# Side-chain replacements in a minibinder against a barstar family protein

The target was a barstar family protein from Nocardioides.

Target sequence: MSPPDDLPGDLLADVLAGRVPPAAHLWDPAYDVAALRATVERAGWRFLHLDASPDPTRAGTLEALGEVLALPRWWGRNLDALADSLRDVAADPAGDRTVLLWDGWAALAADNPRTLDVVLRLLTGAGLTVLLSGPLSTGPGPSDR

Starting minibinder: SRHLYLLPIVEEKDNGLTYELYRNGRKVATVVIYDDEEIAKFYRYLQEIHEAERRSDAAIEALAAEIEAAGLEPDVVRALKRLLLA

In silico complex, binder last:
């Protein structure tokens, strides 16, 4: 299945129609998270919001992932434990019908790009569609309303 | 509106990470990156390229010059510029 031509509306519609395989996409940070969640859930898809912006280090990202994936408080907080937990996500009947919005990815990319790469591989390998939304140093687009 | 995405496909020998870069549904480059500092710059420039959709031609030319001066390997520079100008 080929990737679609346009974002964000065209890509999201194509994803939710099952036309786009699991992948990581750069996403417009000005997009309203509540509206995105509503759109995704209205289509019958699961929406996860990974907000690692308070602590976008490796450890902070793993903590936020544990919360988003509803892992037990005693989970191992390492990449092997994450991979194991994602098998449960992939086995869910809605496993490949999940959109994960990642706020704070850019800081992790700057600090620990290998960890970012591994986490992205684990998420997309489990069937998730990942939207990468990080803070932009330059602010919003042409409109400041 | 245009979009960018990446599919890290295989970690190569010697810690190389392989990326396939797509723009508007078309693959524009495949690149292997070995150095952690270059991977970090690569992700930073991906974000800047994504933002450039709404910039003037002059801003796009300035970003291309920044990429050329970033100290990246020539294959990485070529891949990023292909993505920017696609």
């Amino acid at each position: 299945m080929s990737p679609p031509d346009d974002l964000p509306g065209d890509l999201l519609a194509d994803v939710l129609a099952g036309r786009v395989p699991p992948a990581a996409h750069l996403w417009d940070p000005a997009y309203d998270v509540a509206a995105l969640r509503a759109t995704v859930e209205r289509a019958g898809w699961r929406f996860l919001h990974l907000d690692a912006s308070p602590d976008p280090t490796r450890a902070g990202t793993l903590e936020a992932l544990g919360e988003v994936l509803a892992l037990p408080r005693w989970w191992g907080r390492n990449l092997d434990a994450l991979a194991d937990s994602l098998r449960d996500v992939a086995a869910d009947p809605a496993g490949d019908r999940t959109v994960l919005l990642w706020d704070g990815w850019a800081a992790l990319a700057a600090d620990n790009p290998r960890t970012l790469d591994v986490v992205l591989r684990l998420l997309t390998g489990a069937g998730l569609t990942v939207l990468l939304s990080g803070p932009l140093s330059t602010g919003p687009g042409p409109s400041d309303r | 509106s245009r979009h960018l995405y990446l599919l890290p496909i295989v970690e190569e020998k010697d810690n190389g990470l392989t990326y396939e870069l797509y723009r508007n549904g078309r693959k524009v480059a495949t690149v292997v990156i070995y150095d952690d500092e270059e991977i970090a710059k690569f992700y930073r420039y991906l974000q800047e390229i994504h933002e450039a959709e709404r910039r003037s031609d002059a801003a796009i030319e300035a970003l291309a010059a920044e990429i050329e001066a970033a100290g990246l390997e020539p294959d990485v520079v070529r891949a990023l510029k292909r993505l920017l100008l696609a």

All structures and effects on binding described here were computed, and none was measured.

## Glu11→Tyr

Binder Glu11, in a loop, only grazed target Arg121. With tyrosine there, the mutant ranked level with the starting design, which remained the parent. The ring made no closer contact, although the binder shifted and its Arg54 lost a salt bridge to target Asp28.

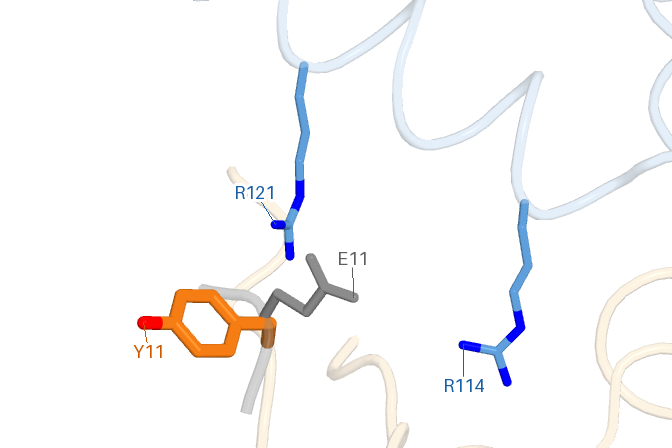
Glu11→Tyr, with the old side chain in gray, the new one in orange, and target Arg114 and Arg121 in blue. Only one of the repeated predictions is pictured each time, with dashes for its possible hydrogen bonds; the text follows the consensus of the predictions, so the two can differ.

## His3→Leu, Leu17→His and Tyr43→Ala

Binder His3 had no steady partner, Leu17 lay against target Arg114 and Asp117, and Tyr43, on the first helix, covered target Trp105, Ala109 and Leu116. The ranking hardly moved, and the parent stayed. In a shifted pose, Ala43 retained only Trp105, while Leu3 reached target Leu11 and His17 hydrogen-bonded to target Arg114, Asp117 and Arg121. Gains and losses may have cancelled.

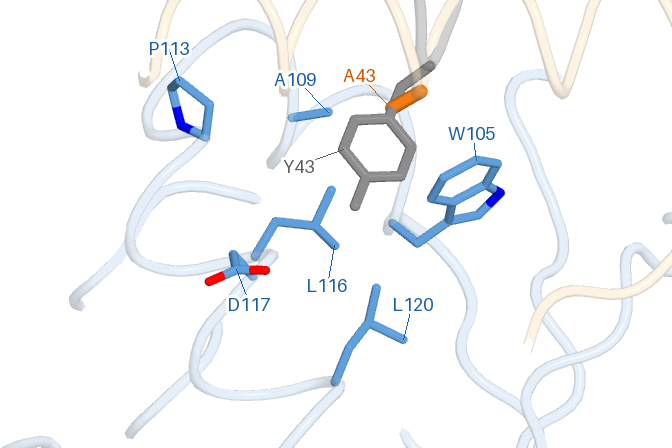
Tyr43→Ala among target Trp105, Ala109, Leu116 and Leu120.

## Glu51→Lys

Binder Glu51, late in the first helix, rested against target Leu136. The charge reversal outperformed the parent in silico and was carried forward. Lys51 had no lasting contact with the target, so the contacts did not explain the gain.

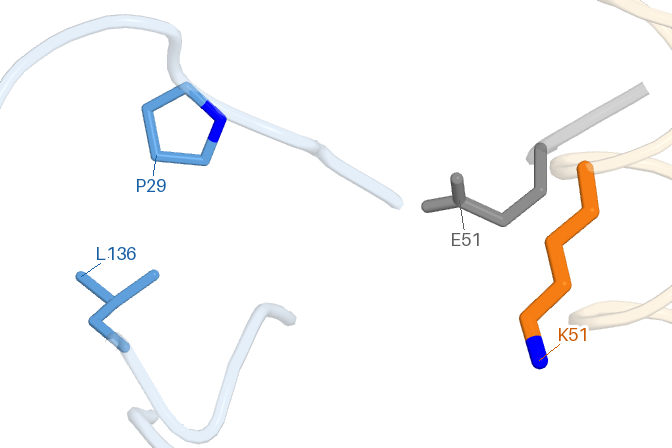
Glu51→Lys with target Pro29 and Leu136.

## His3→Met

In this parent, binder His3 touched target Pro8 and Leu11 and hydrogen-bonded to the Leu11 backbone. The methionine mutant ranked lower and was dropped. Met3 met target Leu11 and Trp27, but nonpolar contact apparently did not make up for the lost hydrogen bond.

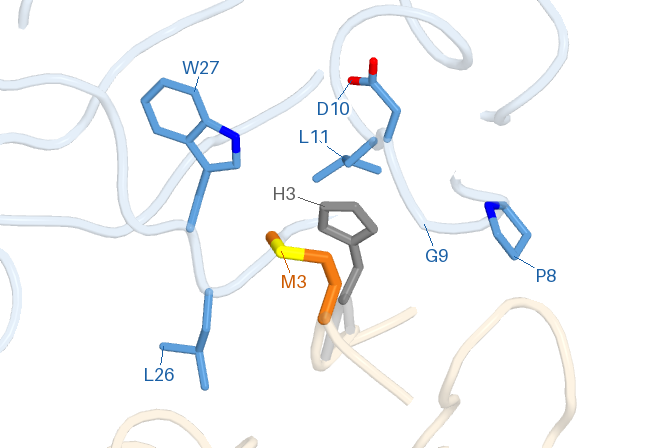
His3→Met near target Pro8, Leu11 and Trp27.

## Ile9→Val, Arg26→Lys and Asp36→Pro

Binder Ile9 brushed target Arg121, Arg26 had no steady partner, and Asp36, on the first helix, formed a salt bridge with target Arg114. This mutant underperformed badly in silico and was discarded. Pro36 only skimmed target Pro113, the pose moved, and binder Tyr34 lost its backbone hydrogen bond to Arg114. Releasing that arginine was the likeliest cause, though the proline was never tested alone.

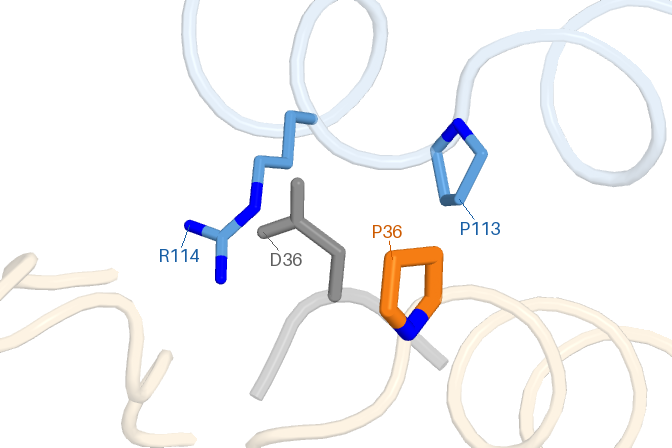
Asp36→Pro beside target Pro113 and Arg114.

## Pro8→Trp, Glu11→Val and Arg26→Asp

Of these binder residues, only Pro8, in the first strand, held a steady contact, with target Arg121. The mutant tied with the parent and was not kept. None of the new side chains engaged the target, but fresh contacts, including a hydrogen bond from binder Tyr43 to target Asp117, may have compensated.

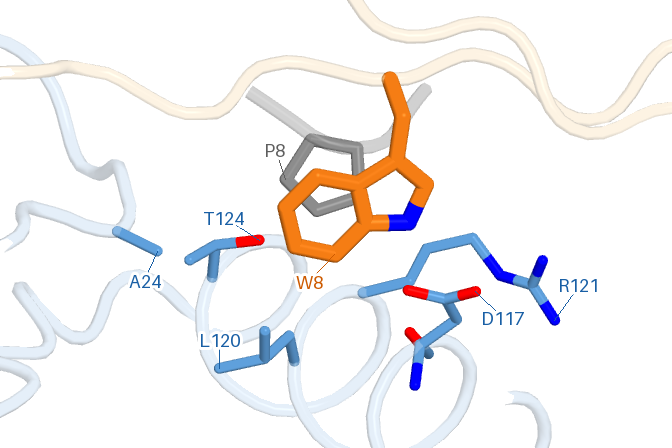
Pro8→Trp with target Leu120, Arg121 and Thr124.

## Leu6→Lys, Ile39→Thr and His50→Tyr

Binder Leu6 paired its backbone with target Ala24, Ile39 leaned on target Pro113 and Arg114, and His50 touched target Leu26. The combination ranked lower, leaving the parent in place. Tyr50 added target Trp27 and Asp28, but Thr39 kept only Pro113, and Lys6 traded its backbone bond for contact with target Ala23. The bond from binder Leu4 to target Leu26 also vanished, so disrupted strand pairing probably outweighed any gain.

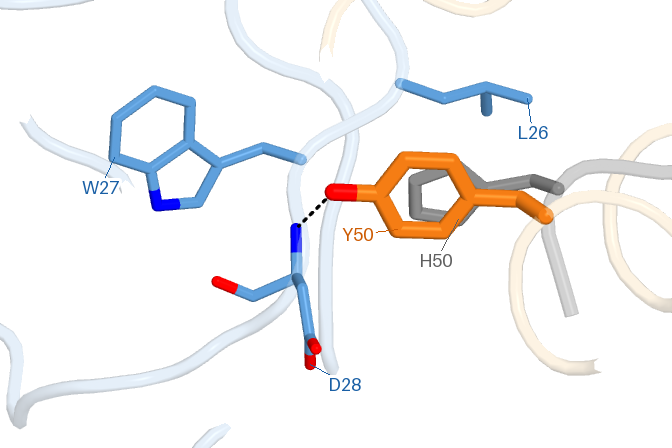
His50→Tyr alongside target Leu26, Trp27 and Asp28.

## Leu4→Val

Binder Leu4, in the first strand, lay against target Leu26 and shared a backbone hydrogen bond with it. Valine made no appreciable difference to the rank and was not adopted. Both interactions survived, suggesting that a smaller, strand-friendly side chain sufficed.

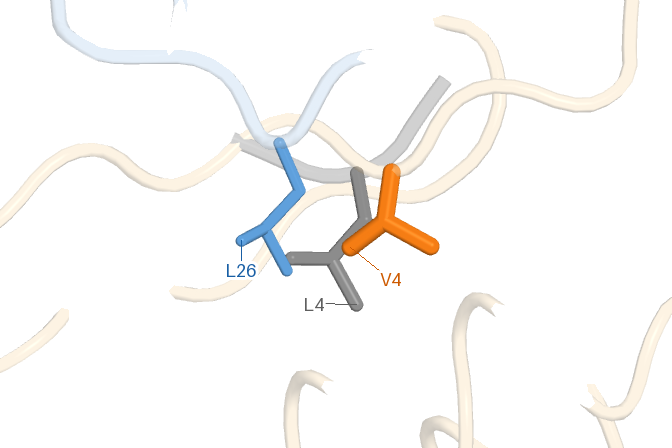
Leu4→Val next to target Leu26.

## Tyr43→Phe

Binder Tyr43 sat among target Trp105, Ala109, Leu116 and Leu120. Without the hydroxyl, the mutant ranked higher and became the parent. Phe43 kept those neighbors, while the backbone of binder Ile9 gained a hydrogen bond to target Arg121 and binder His50 reached target Trp27. A wholly nonpolar ring plausibly suited this hydrophobic patch, since burying a hydroxyl costs it its bonds to water.

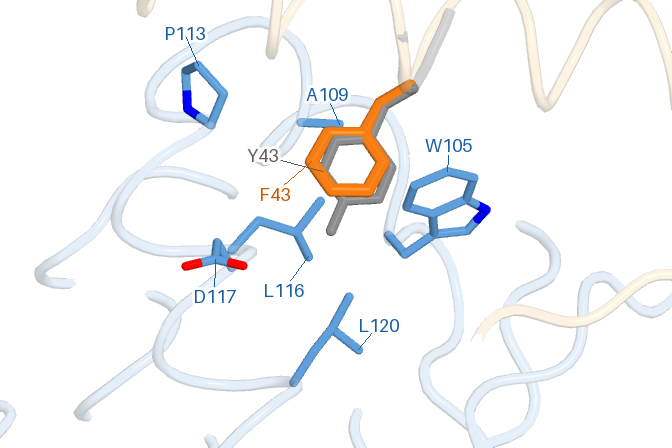
Tyr43→Phe among target Trp105, Ala109, Leu116 and Leu120.

## Leu4→Pro

Binder Leu4 was still paired, backbone to backbone, with target Leu26. The proline mutant underperformed in silico and was set aside. Pro4 made only glancing contact with target His25 and Leu26. Proline has no amide hydrogen and fits strands poorly, which probably cost the pairing.

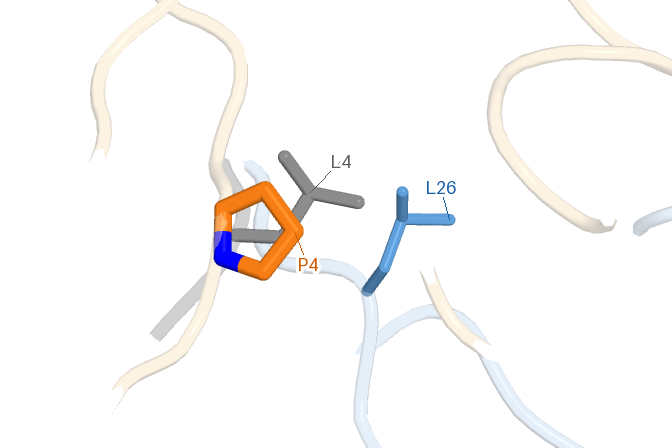
Leu4→Pro next to target Leu26.

## Leu7→Ser, Pro8→Ile and Arg55→Ala

Binder Leu7 touched target Ala23, Pro8 met target Leu120 and Arg121, and loop residue Arg55 had no regular partner. The result was level with the parent, which was retained. In an altered pose, Ser7 hydrogen-bonded to target His25 and the Ile8 backbone paired with target Ala24, while binder Leu4 lost its backbone bond to target Leu26. One set of bonds seemed to have been exchanged for another.

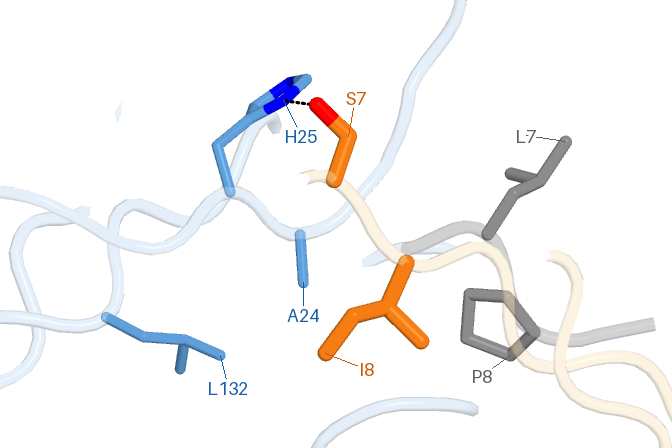
Pro8→Ile and Leu7→Ser near target Ala24 and His25, with the old binder overlaid on the new pose.

## Ser1→Tyr, Pro8→Gln and Arg55→Gln

Binder Ser1 grazed target Asp10, Pro8 rested on target Leu120 and Arg121, and Arg55 had no steady contact. The mutant ranked neither higher nor lower and was not kept. No new side chain held on to the target, and binder Ile9 touched Arg121 without its hydrogen bond. The proline's contacts appeared dispensable in this setting.

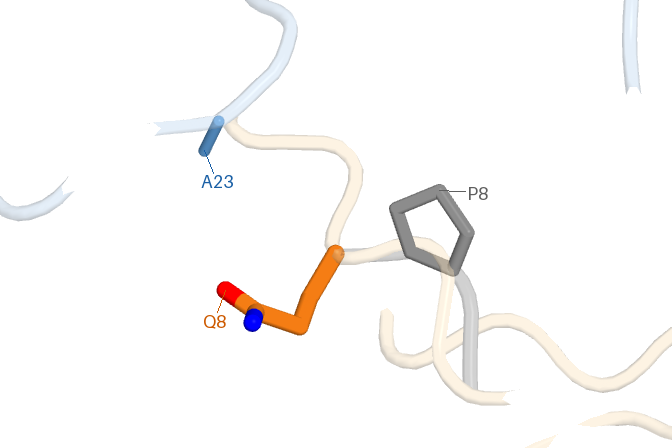
Pro8→Gln with target Ala23, the old binder superposed on the new pose.

## Ser1→Lys, Leu7→Ala and Tyr19→Glu

Binder Ser1 skimmed target Asp10, Leu7 contacted target Ala23, and Tyr19, in the second strand, hydrogen-bonded to target Asp117. The mutant ranked far lower and was rejected. The pose shifted, Lys1 found no partner, Ala7 scarcely reached Ala23, and Glu19 put a negative charge beside Asp117. Repulsion in place of a hydrogen bond was a likely contributor, though it was not isolated.

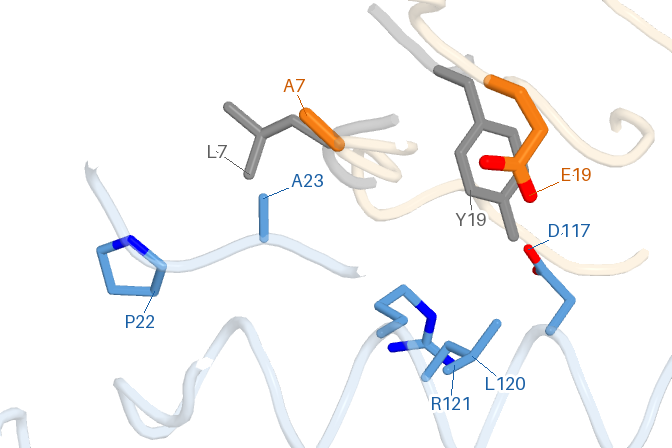
Tyr19→Glu and Leu7→Ala with target Ala23, Asp117 and Arg121.

## His3→Asn, Ile39→Leu and His50→Tyr

Binder His3 touched target Leu11, Ile39 met target Pro113 and Arg114, and His50 lay against target Leu26 and Trp27. Together the replacements outperformed the parent in silico, and all were carried forward. Asn3 kept Leu11, Leu39 kept Pro113, and Tyr50 added a hydrogen bond to the backbone of target Asp28. Tyrosine's longer reach may have helped here, where strand pairing stayed intact, but the credit could not be divided.

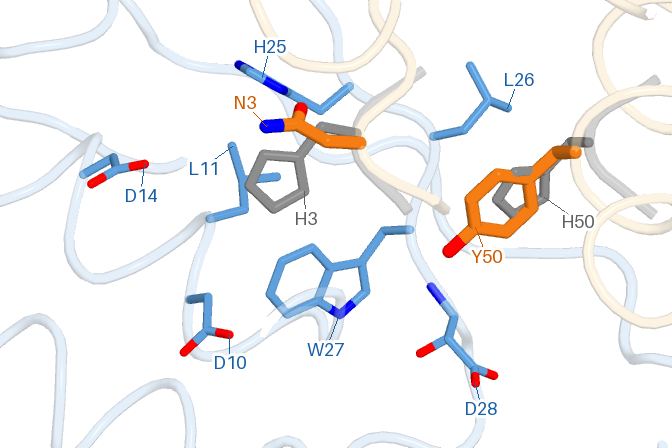
His50→Tyr and His3→Asn with target Leu11, Leu26, Trp27 and Asp28.

## Leu4→Ile, Lys51→Glu and Ala65→Arg

Binder Leu4 paired with target Leu26, Lys51 brushed target Leu136 and Ser137, and Ala65, on the second helix, had no stable contact. This mutant ranked higher and took over as parent. Ile4 preserved the pairing, Glu51 grazed target Pro135 and Leu136, and Arg65 engaged nothing on the target. The contacts left the gain unexplained. Isoleucine favors strands, but so does valine, which had been neutral, and the return of Glu51 argued against a firm need for positive charge there.

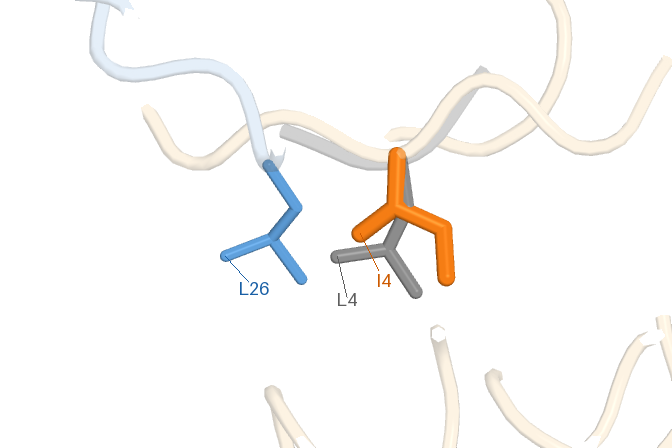
Leu4→Ile next to target Leu26.

## Ile4→Pro, Pro8→Gln and Leu17→Thr

Binder Ile4 paired with target Leu26, Pro8 touched target Arg121 and Thr124, and Leu17 lay across target Arg114 and Asp117. The mutant underperformed by a wide margin in silico, so the parent stood. Thr17 hydrogen-bonded to Asp117, but Pro4 and Gln8 lost contact, and binder Ile9 and Thr18 gave up their backbone bonds to Arg121. Pro4 had already hurt alone, and loosening the arginine probably deepened the loss.

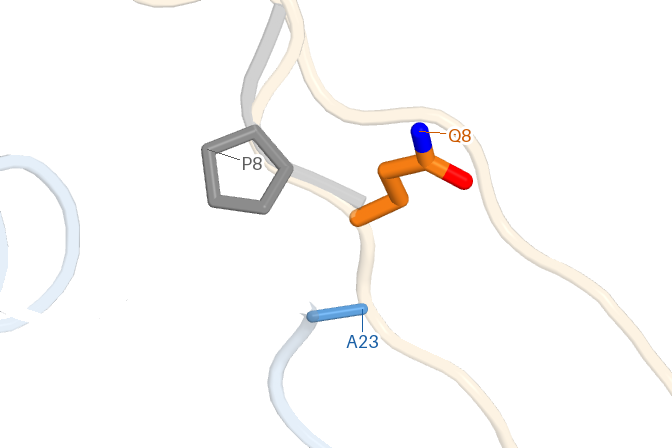
Pro8→Gln with target Ala23, the old binder overlaid on the new pose.

## Thr18→Ser, Glu37→Arg and Glu66→Arg

Binder Thr18 hydrogen-bonded through its backbone to target Arg121, whereas the two helical glutamates had no steady partners. The rank was essentially unchanged, as was the parent. Ser18 kept the bond and neither arginine engaged the target, which probably explained the tolerance.

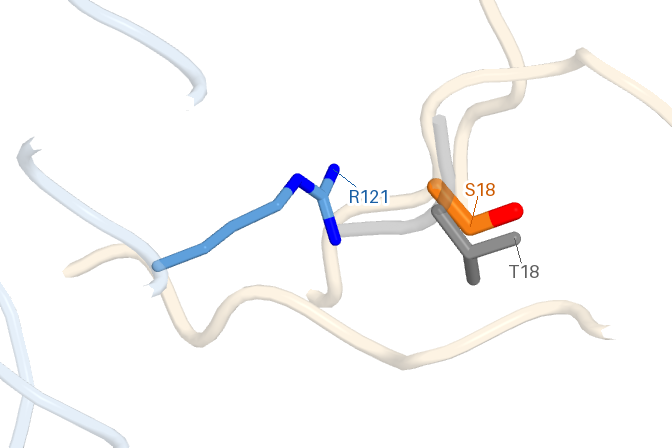
Thr18→Ser beside target Arg121.

## Val10→Ser

Binder Val10, in a loop, made slight contact with target Arg121. The serine mutant ranked on a par with the parent and was not adopted. Its contact was equally faint, suggesting that this side chain mattered little.

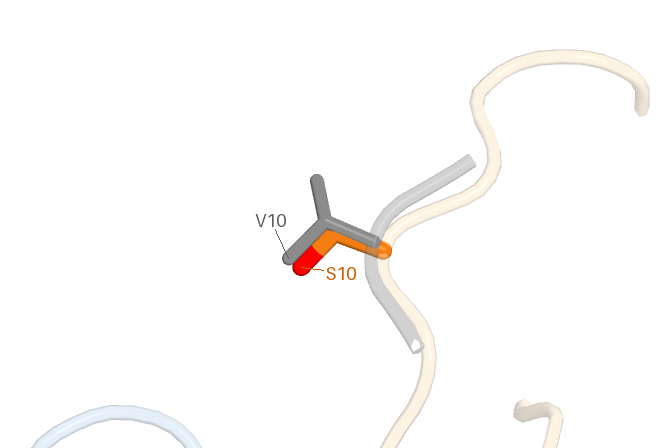
Val10→Ser, with no target residue near enough to be drawn.

## Pro8→Glu, Leu17→Gly and Leu39→Phe

Binder Pro8 rested on target Arg121 and Thr124, Leu17 on target Arg114 and Asp117, and Leu39 on target Pro113. The mutant ranked far lower and was discarded. Phe39 added contact with Asp117, but Gly17 hardly reached the target. Glu8 bonded to the Arg121 backbone while bringing its charge close to Asp117, and binder Ile9 and Thr18 lost their bonds to Arg121. Repulsion, lost packing and a more flexible strand could all have contributed.

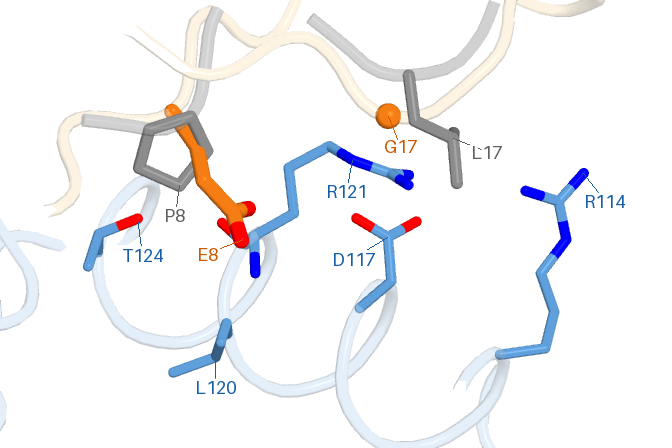
Pro8→Glu and Leu17→Gly with target Arg114, Asp117, Leu120 and Arg121.

## The final design and what the predictions favored

The best design carried His3→Asn, Leu4→Ile, Ile39→Leu, Tyr43→Phe, His50→Tyr and Ala65→Arg. It ranked far higher than the start, and its interface was predicted with confidence.

Final sequence: SRNIYLLPIVEEKDNGLTYELYRNGRKVATVVIYDDEELAKFFRYLQEIYEAERRSDAAIEALAREIEAAGLEPDVVRALKRLLLA

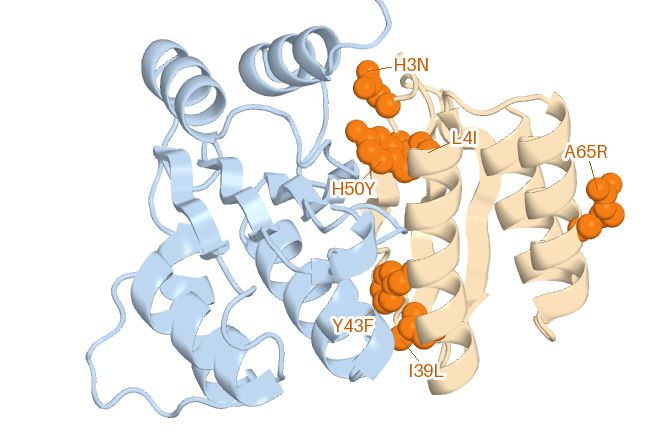
The final complex, with the target in pale blue, the binder in pale orange, and side chains that differ from the start as orange spheres.

The predictions favored a binder whose first strand paired with target Leu26 and Ala24 through the backbones of positions 4 and 6. Leucine, valine and isoleucine all served at position 4, whereas proline did not. Beside target Leu11, position 3 accommodated histidine or asparagine, while methionine ranked lower.

On the binder's first helix, the clearest preference was for phenylalanine over tyrosine at position 43, facing target Trp105, Ala109, Leu116 and Leu120. Evidence from combined replacements also supported an aliphatic residue at 39 against target Pro113, aspartate at 36 opposite target Arg114, and tyrosine at 50 reaching the backbone of target Asp28.

Around target Asp117 and Arg121, the favored arrangement had a sizeable side chain at binder position 17, a hydrogen-bond donor at 19, and backbone bonds from 9 and 18. The mutants that fell furthest, all with several replacements, suggested what to avoid: acidic residues at 8 or 19 near target Asp117, loss of the salt bridge to target Arg114, and broken strand pairing combined with a loosened hold on target Arg121.